# Nanobody design against a Flavobacteriales DUF4286 domain-containing protein

Target sequence: MKYGQIFSYRLEFNSKEEYMEKWVKPYAEPIAKVSGLISKVWMSNHEDLYSSFYLWETKEDLDNFMNSPIVAELAQLPFVKDLNIVSIPVVNEASEITRGI

Starting nanobody, numbered sequentially rather than by an antibody scheme: QVQLVESGGGSVQAGGSLRLSCAASGNASDIWQYGWFRQAPGKEREGVAALIRGLGLTYYADSVKGRFTVSLDNAKNTVYLQMNSLKPEDTALYYCAAADDINLSRVLRPSAYSYWGQGTQVTVSA

Backbone model:
Amino acid sequence: MKYGQIFSYRLEFNSKEEYMEKWVKPYAEPIAKVSGLISKVWMSNHEDLYSSFYLWETKEDLDNFMNSPIVAELAQLPFVKDLNIVSIPVVNEASEITRGI
Amino acid sequence: QVQLVESGGGSVQAGGSLRLSCAASGNASDIWQYGWFRQAPGKEREGVAALIRGLGLTYYADSVKGRFTVSLDNAKNTVYLQMNSLKPEDTALYYCAAADDINLSRVLRPSAYSYWGQGTQVTVSA
């Protein structure tokens, strides 16, 4: 069963340049290589709203990512605050209609 | 469904130690966030400590930092609260709590938790 996952957080910087340098550049390619990740959408207004949507092939793939050194490191970065992580099963039939899977 | 059962409460003199346990059963493998809460007579329930499974993250109320330690035995689905250097103001009914989701902005708030134990009494005499 495919799973959706939403990370929401604050970053203690307020520019696109810092977002790309301190957040995207260190993590995007390592995350792209994680087994079972179908896609990730990075979302931010570069002020006070930061979020990401992950689409996973299985719950097990999601759980392996959550136990990975990648998540352990990013969750402990001094500029990452108020991390919220929600994991939700994909509704396949509806998501296929709207090309979400 | 997740069931939580606390144990290890009791009476101790100030300066003493106690270790609380909370055994999780049912769908315990879905839990990512554990919390310890306490409620003294006439007071609001307050967050004491929290732990995020797998991430190496722990959180403590200022009043207990350096004295209390939360830990998890994943194989037993049991979370612990080691309470050292106990004070009379630590006297309370202690609750174990759990959640499927991670919510760090409210990690020491009851609203972040879906499952609750019945509580175990801790009494610290002067």

All structures and outcomes here are computed predictions, and none has been checked by experiment.

## CDR1 and CDR3 at target Lys59 and Val86

The first candidate changes aspartate 30 to arginine in CDR1 and aspartate 101 to phenylalanine in CDR3, and ranks far worse than the starting design. Originally, Asp30 forms a salt bridge with target Lys59, and Asp101 rests against target Val86. The candidate has no reliable predicted pose. Charge repulsion at 30 or crowding at 101 could be responsible, and neither replacement is kept.

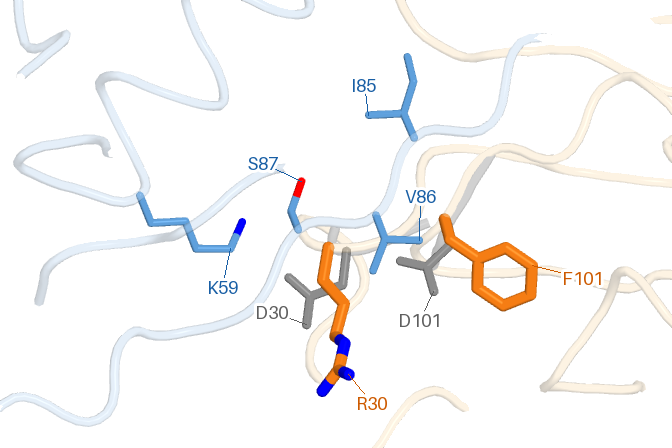
Aspartate 30 to arginine and aspartate 101 to phenylalanine, with old side chains in gray, new ones in orange, and target Lys59, Ile85, Val86 and Ser87 in blue. Throughout, dashed lines are the polar contacts of just the one model drawn; a bond that most other predictions lack is treated as absent in the text.

## CDR2 and the helical surface

Changing glycine 54 to isoleucine is predicted to be harmful. Gly54 only grazes target Asn67, and with isoleucine the nanobody cannot be placed with confidence. A branched side chain may lack room here, or the loop may need glycine's flexible backbone.

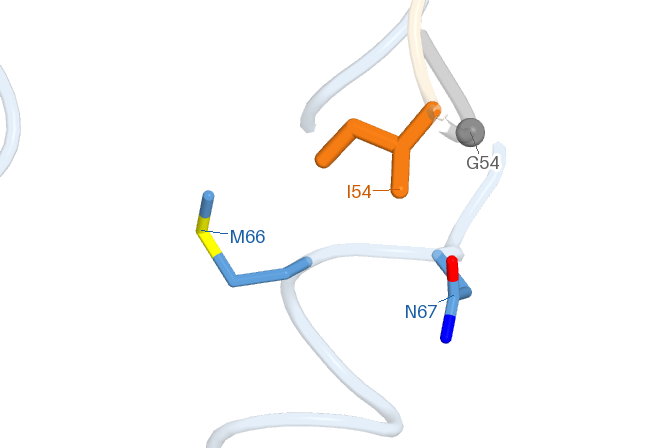
Glycine 54 to isoleucine, beside target Met66 and Asn67.

With leucine 55 to proline, the nanobody is predicted to bind more tightly, and this becomes the current lead. Leu55 lies against target Val71 and hydrogen bonds through its backbone to target Gln76, whereas Pro55 sits against target Ala75. The ring may steady the loop in a shape that suits the helix, making up for the lost bond.

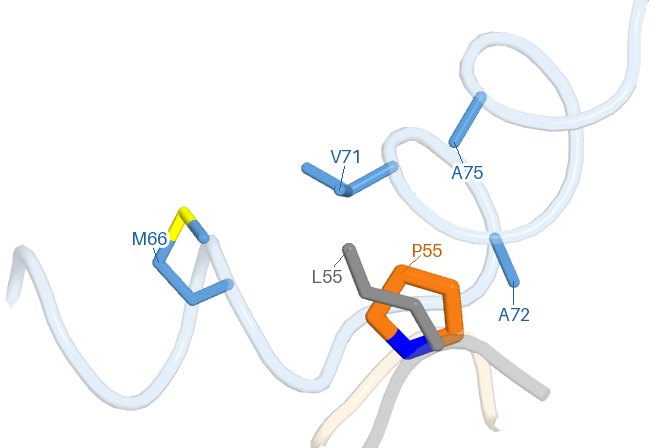
Leucine 55 to proline, with target Met66, Val71, Ala72 and Ala75.

## CDR3 along the target strand and adjoining loop

Changing serine 105 to arginine leaves the ranking about the same, so the current lead stands. Both side chains lie against Asp82 in a target loop. Despite the opposite charges, no salt bridge appears, which may be why arginine adds nothing evident.

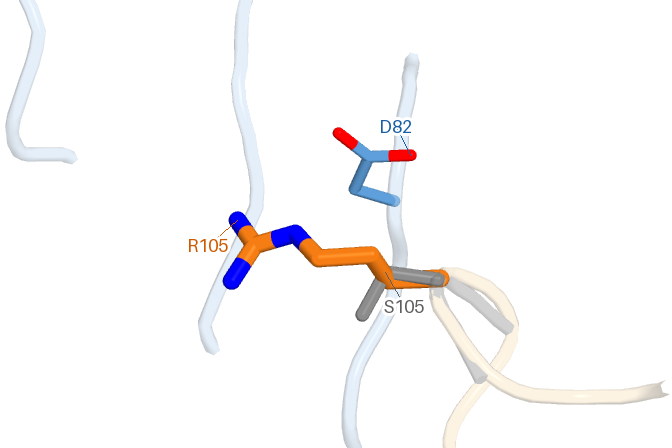
Serine 105 to arginine, next to target Asp82.

A candidate with asparagine 103 to histidine is expected to be a weaker binder. Asn103 skims target Leu83 and Asn84, and histidine extends this light contact to Val86. Binder Asp101 gains a hydrogen bond to the backbone of target Ser87, and the backbone of binder Leu104 gains one to target Asn84. These additions do not explain the decline.

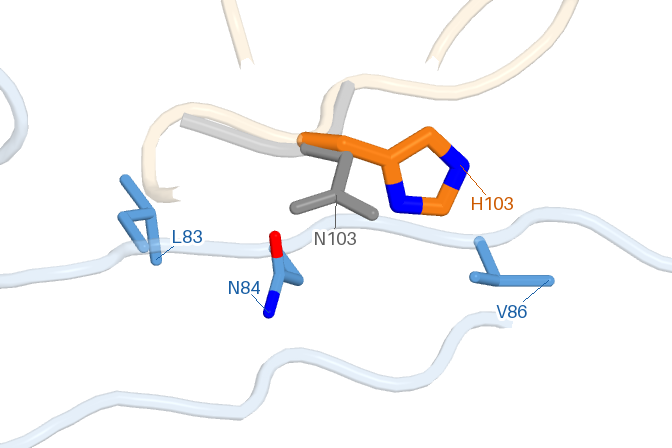
Asparagine 103 to histidine, with target Leu83, Asn84 and Val86.

Together, aspartate 101 to valine and isoleucine 102 to asparagine rank far worse. In the current lead, Asp101 meets target Val86. Ile102 lies against target Ile85, pairs with it backbone to backbone, and makes another backbone hydrogen bond to target Asn84. No dependable pose remains after the two replacements, perhaps because a polar side chain at 102 cannot supply the same nonpolar packing.

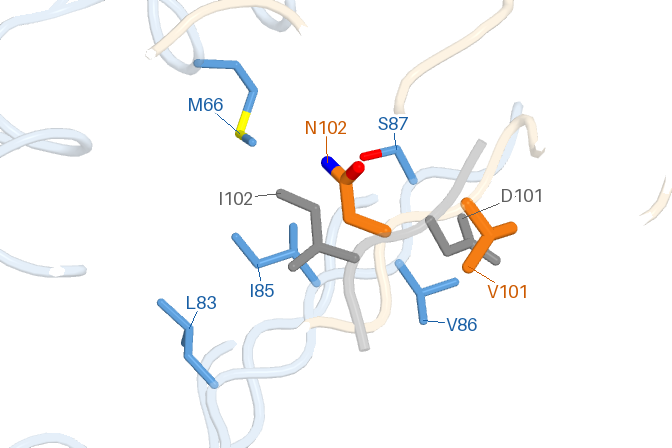
Aspartate 101 to valine and isoleucine 102 to asparagine, with target Met66, Leu83, Ile85, Val86 and Ser87.

On its own, aspartate 101 to valine is predicted to be helpful, and it joins Pro55 in the current lead. Valine keeps the contact with target Val86, and probably suits that nonpolar neighbour better than a charged group does. Elsewhere, binder Trp32 reaches target Leu62, the backbone of binder Ser29 bonds to target Lys59, and Pro55 shifts from target Ala75 to Val71. This result points to Asn102 as the damaging half of the preceding pair.

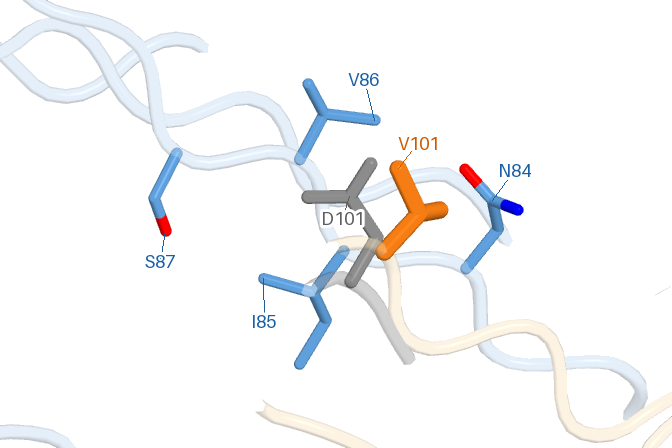
Aspartate 101 to valine, along target Asn84, Ile85, Val86 and Ser87.

Combining aspartate 100 to phenylalanine with serine 105 to arginine gives a candidate that ranks better, and both replacements carry forward. Neither residue at 100 has a lasting contact with the target, and Arg105 lies against target Asp82 as serine does. Binder Ser29 loses its backbone bond to target Lys59, so the contacts offer no clear reason for the gain. Arg105 alone makes no real difference in an earlier lead, which hints at an indirect role for Phe100, but that replacement is not tested separately.

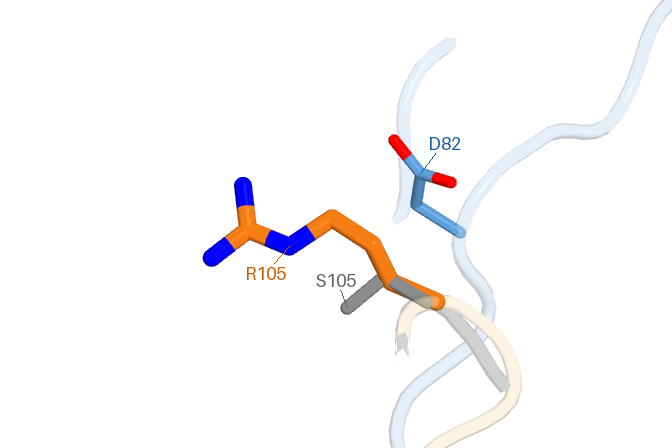
Serine 105 to arginine, shown with target Asp82.

## The loops facing the Lys59 helix and the strand

Changing aspartate 30 to isoleucine in CDR1 is predicted to weaken binding. The salt bridge to target Lys59 disappears, and Ile30 finds no steady partner. Binder Ser29 now bonds to that lysine through its backbone instead of its side chain, and binder Arg53 brings a like charge close to it. Asp30 therefore seems to help balance a positively charged patch.

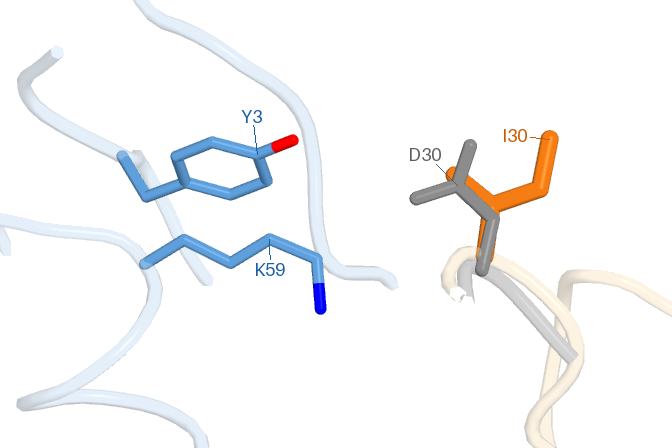
Aspartate 30 to isoleucine, with target Tyr3 and Lys59.

In CDR2, arginine 53 to phenylalanine ranks worse. A glancing contact with target Asp63 gives way to an equally faint one with target Asn67. The cost may lie elsewhere in the binder: Asp30 loses its salt bridge, Pro55 leaves target Ala72, and Ser29 again switches to a backbone bond. A residue that hardly touches the target may still help position those that do.

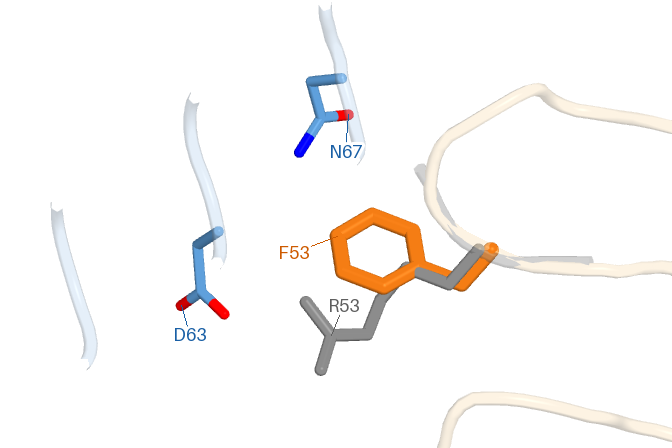
Arginine 53 to phenylalanine, near target Asp63 and Asn67.

With tryptophan 32 to valine in CDR1, the nanobody is predicted to bind far more weakly. The broad ring of Trp32 covers Leu62, Asp63 and Met66 on the target helix. Valine holds no stable contact, and binder Ser29 also loses its hydrogen bond to target Lys59. Being nonpolar is apparently not enough here without the size to reach the helix.

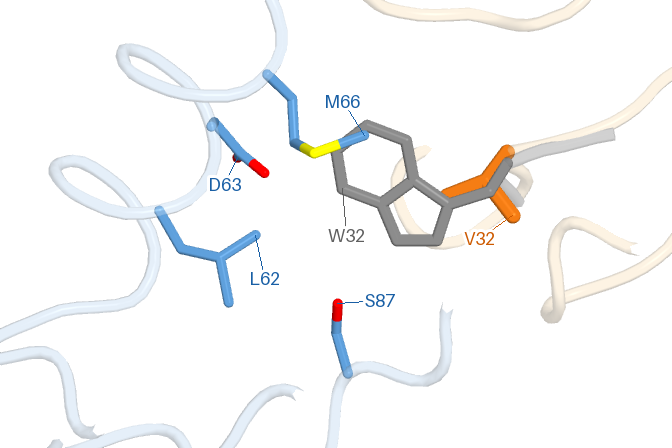
Tryptophan 32 to valine, with target Leu62, Asp63, Met66 and Ser87.

Pairing glycine 54 to aspartate in CDR2 with valine 101 to phenylalanine in CDR3 is predicted to be very harmful. In the current lead, Gly54 brushes target Met66 and Asn67, and Val101 sits against target Val86. The candidate yields no trustworthy pose. Either larger side chain could cause crowding, and the two effects cannot be separated.

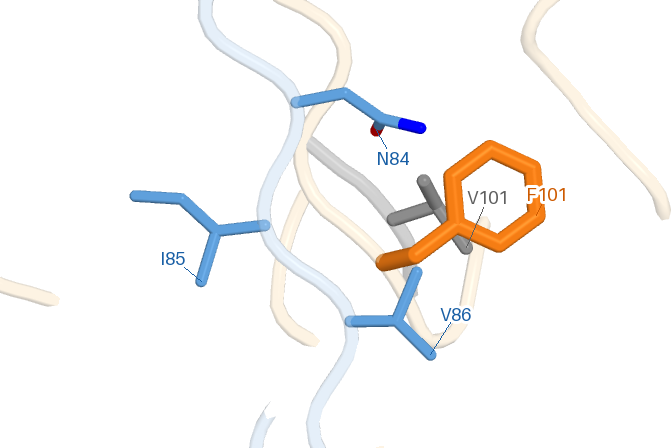
Valine 101 to phenylalanine, beside target Asn84, Ile85 and Val86.

Changing serine 29 to alanine in CDR1 is predicted to be harmless but no real improvement, so the current lead keeps serine. The hydroxyl's hydrogen bond to target Lys59 gives way to one from the backbone, while binder Arg53 comes close to that lysine. The backbone bond may be an adequate substitute.

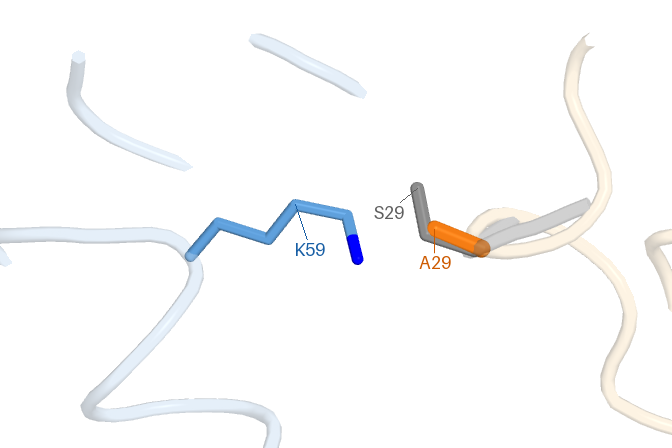
Serine 29 to alanine, next to target Lys59.

The candidate with isoleucine 102 to leucine in CDR3 is expected to be a much weaker binder. Leucine retains both the packing against target Ile85 and the backbone bonds to target Asn84 and Ile85. Binder Ser29 switches to its backbone bond and binder Arg53 nears target Lys59, but similar shifts accompany the harmless Ala29. The contacts thus leave the large drop unexplained. Isoleucine branches closer to the backbone, which may favor strand pairing or give a closer fit.

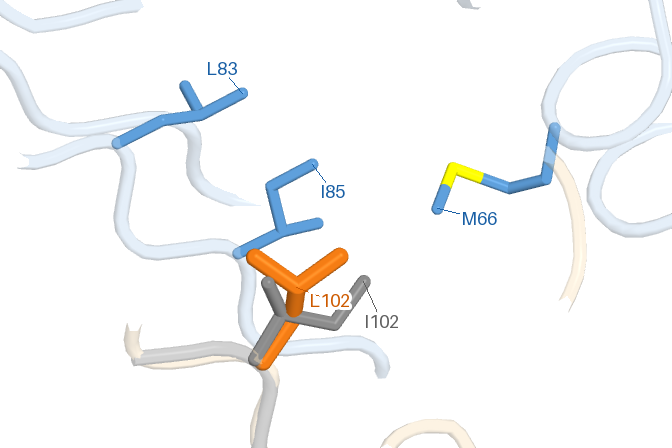
Isoleucine 102 to leucine, among target Met66, Leu83 and Ile85.

Back in CDR1, aspartate 30 to tyrosine ranks worse. The salt bridge is traded for marginal contact with target Tyr3 and Lys59, and binder Ser29 and Arg53 shift as they do with Ile30. Since neither an aliphatic nor an aromatic side chain matches aspartate, the negative charge is probably what counts.

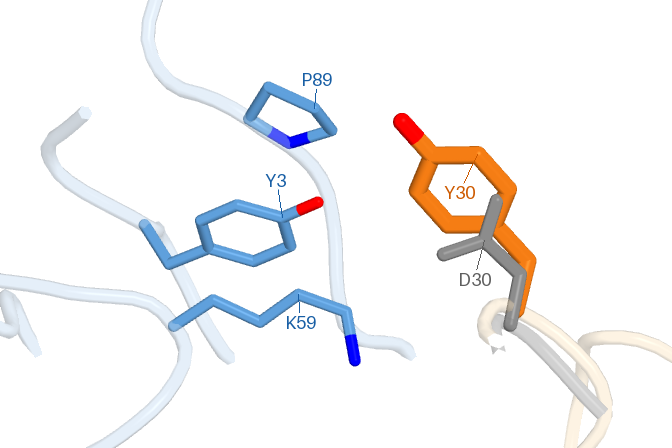
Aspartate 30 to tyrosine, with target Tyr3, Lys59 and Pro89.

Weaker binding is predicted for valine 101 to asparagine in CDR3. Asparagine still meets target Val86, but binder Trp32 loses target Leu62, while binder Ser29 gains a backbone bond to target Lys59. Both asparagine and aspartate trail valine here, suggesting that the site prefers a nonpolar side chain and not merely an uncharged one.

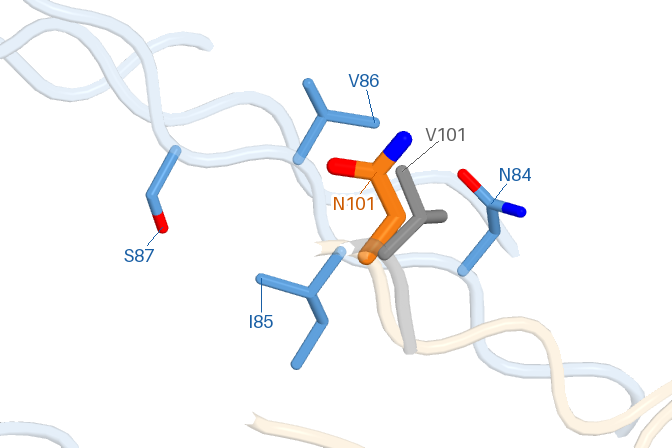
Valine 101 to asparagine, along target Asn84, Ile85, Val86 and Ser87.

## The whole interface

The best design carries leucine 55 to proline, aspartate 100 to phenylalanine, aspartate 101 to valine and serine 105 to arginine. It ranks far better than the starting nanobody, and its interface is predicted with confidence.

Final sequence: QVQLVESGGGSVQAGGSLRLSCAASGNASDIWQYGWFRQAPGKEREGVAALIRGPGLTYYADSVKGRFTVSLDNAKNTVYLQMNSLKPEDTALYYCAAAFVINLRRVLRPSAYSYWGQGTQVTVSA

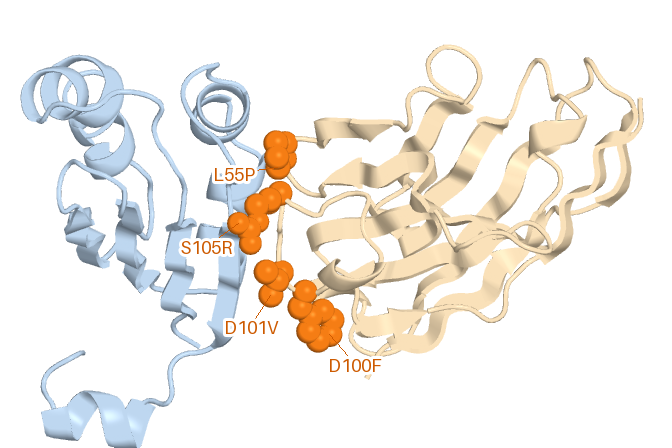
The final complex, with the target in pale blue, the nanobody in pale orange and the side chains that differ from the start as orange spheres.

The predictions favor a binder that engages both the target's helices and its strand. On the helical side, they call for a large aromatic residue at binder position 32, an acidic one at 30 opposite target Lys59, and proline at 55 against target Met66, Val71 and Ala72. Along the strand, they favor a compact nonpolar residue at 101 and specifically isoleucine at 102, with the backbones of binder Ile102 and Leu104 pairing with target Ile85 and Leu83. Phe100 and Arg105 are favored as a pair, and position 29 accepts serine or alanine.

The same predictions argue against shrinking Trp32, removing the charge at 30, or putting polar side chains at 101 or 102. They also favor keeping binder Arg53, Gly54 and Asn103, even though each makes little direct contact with the target.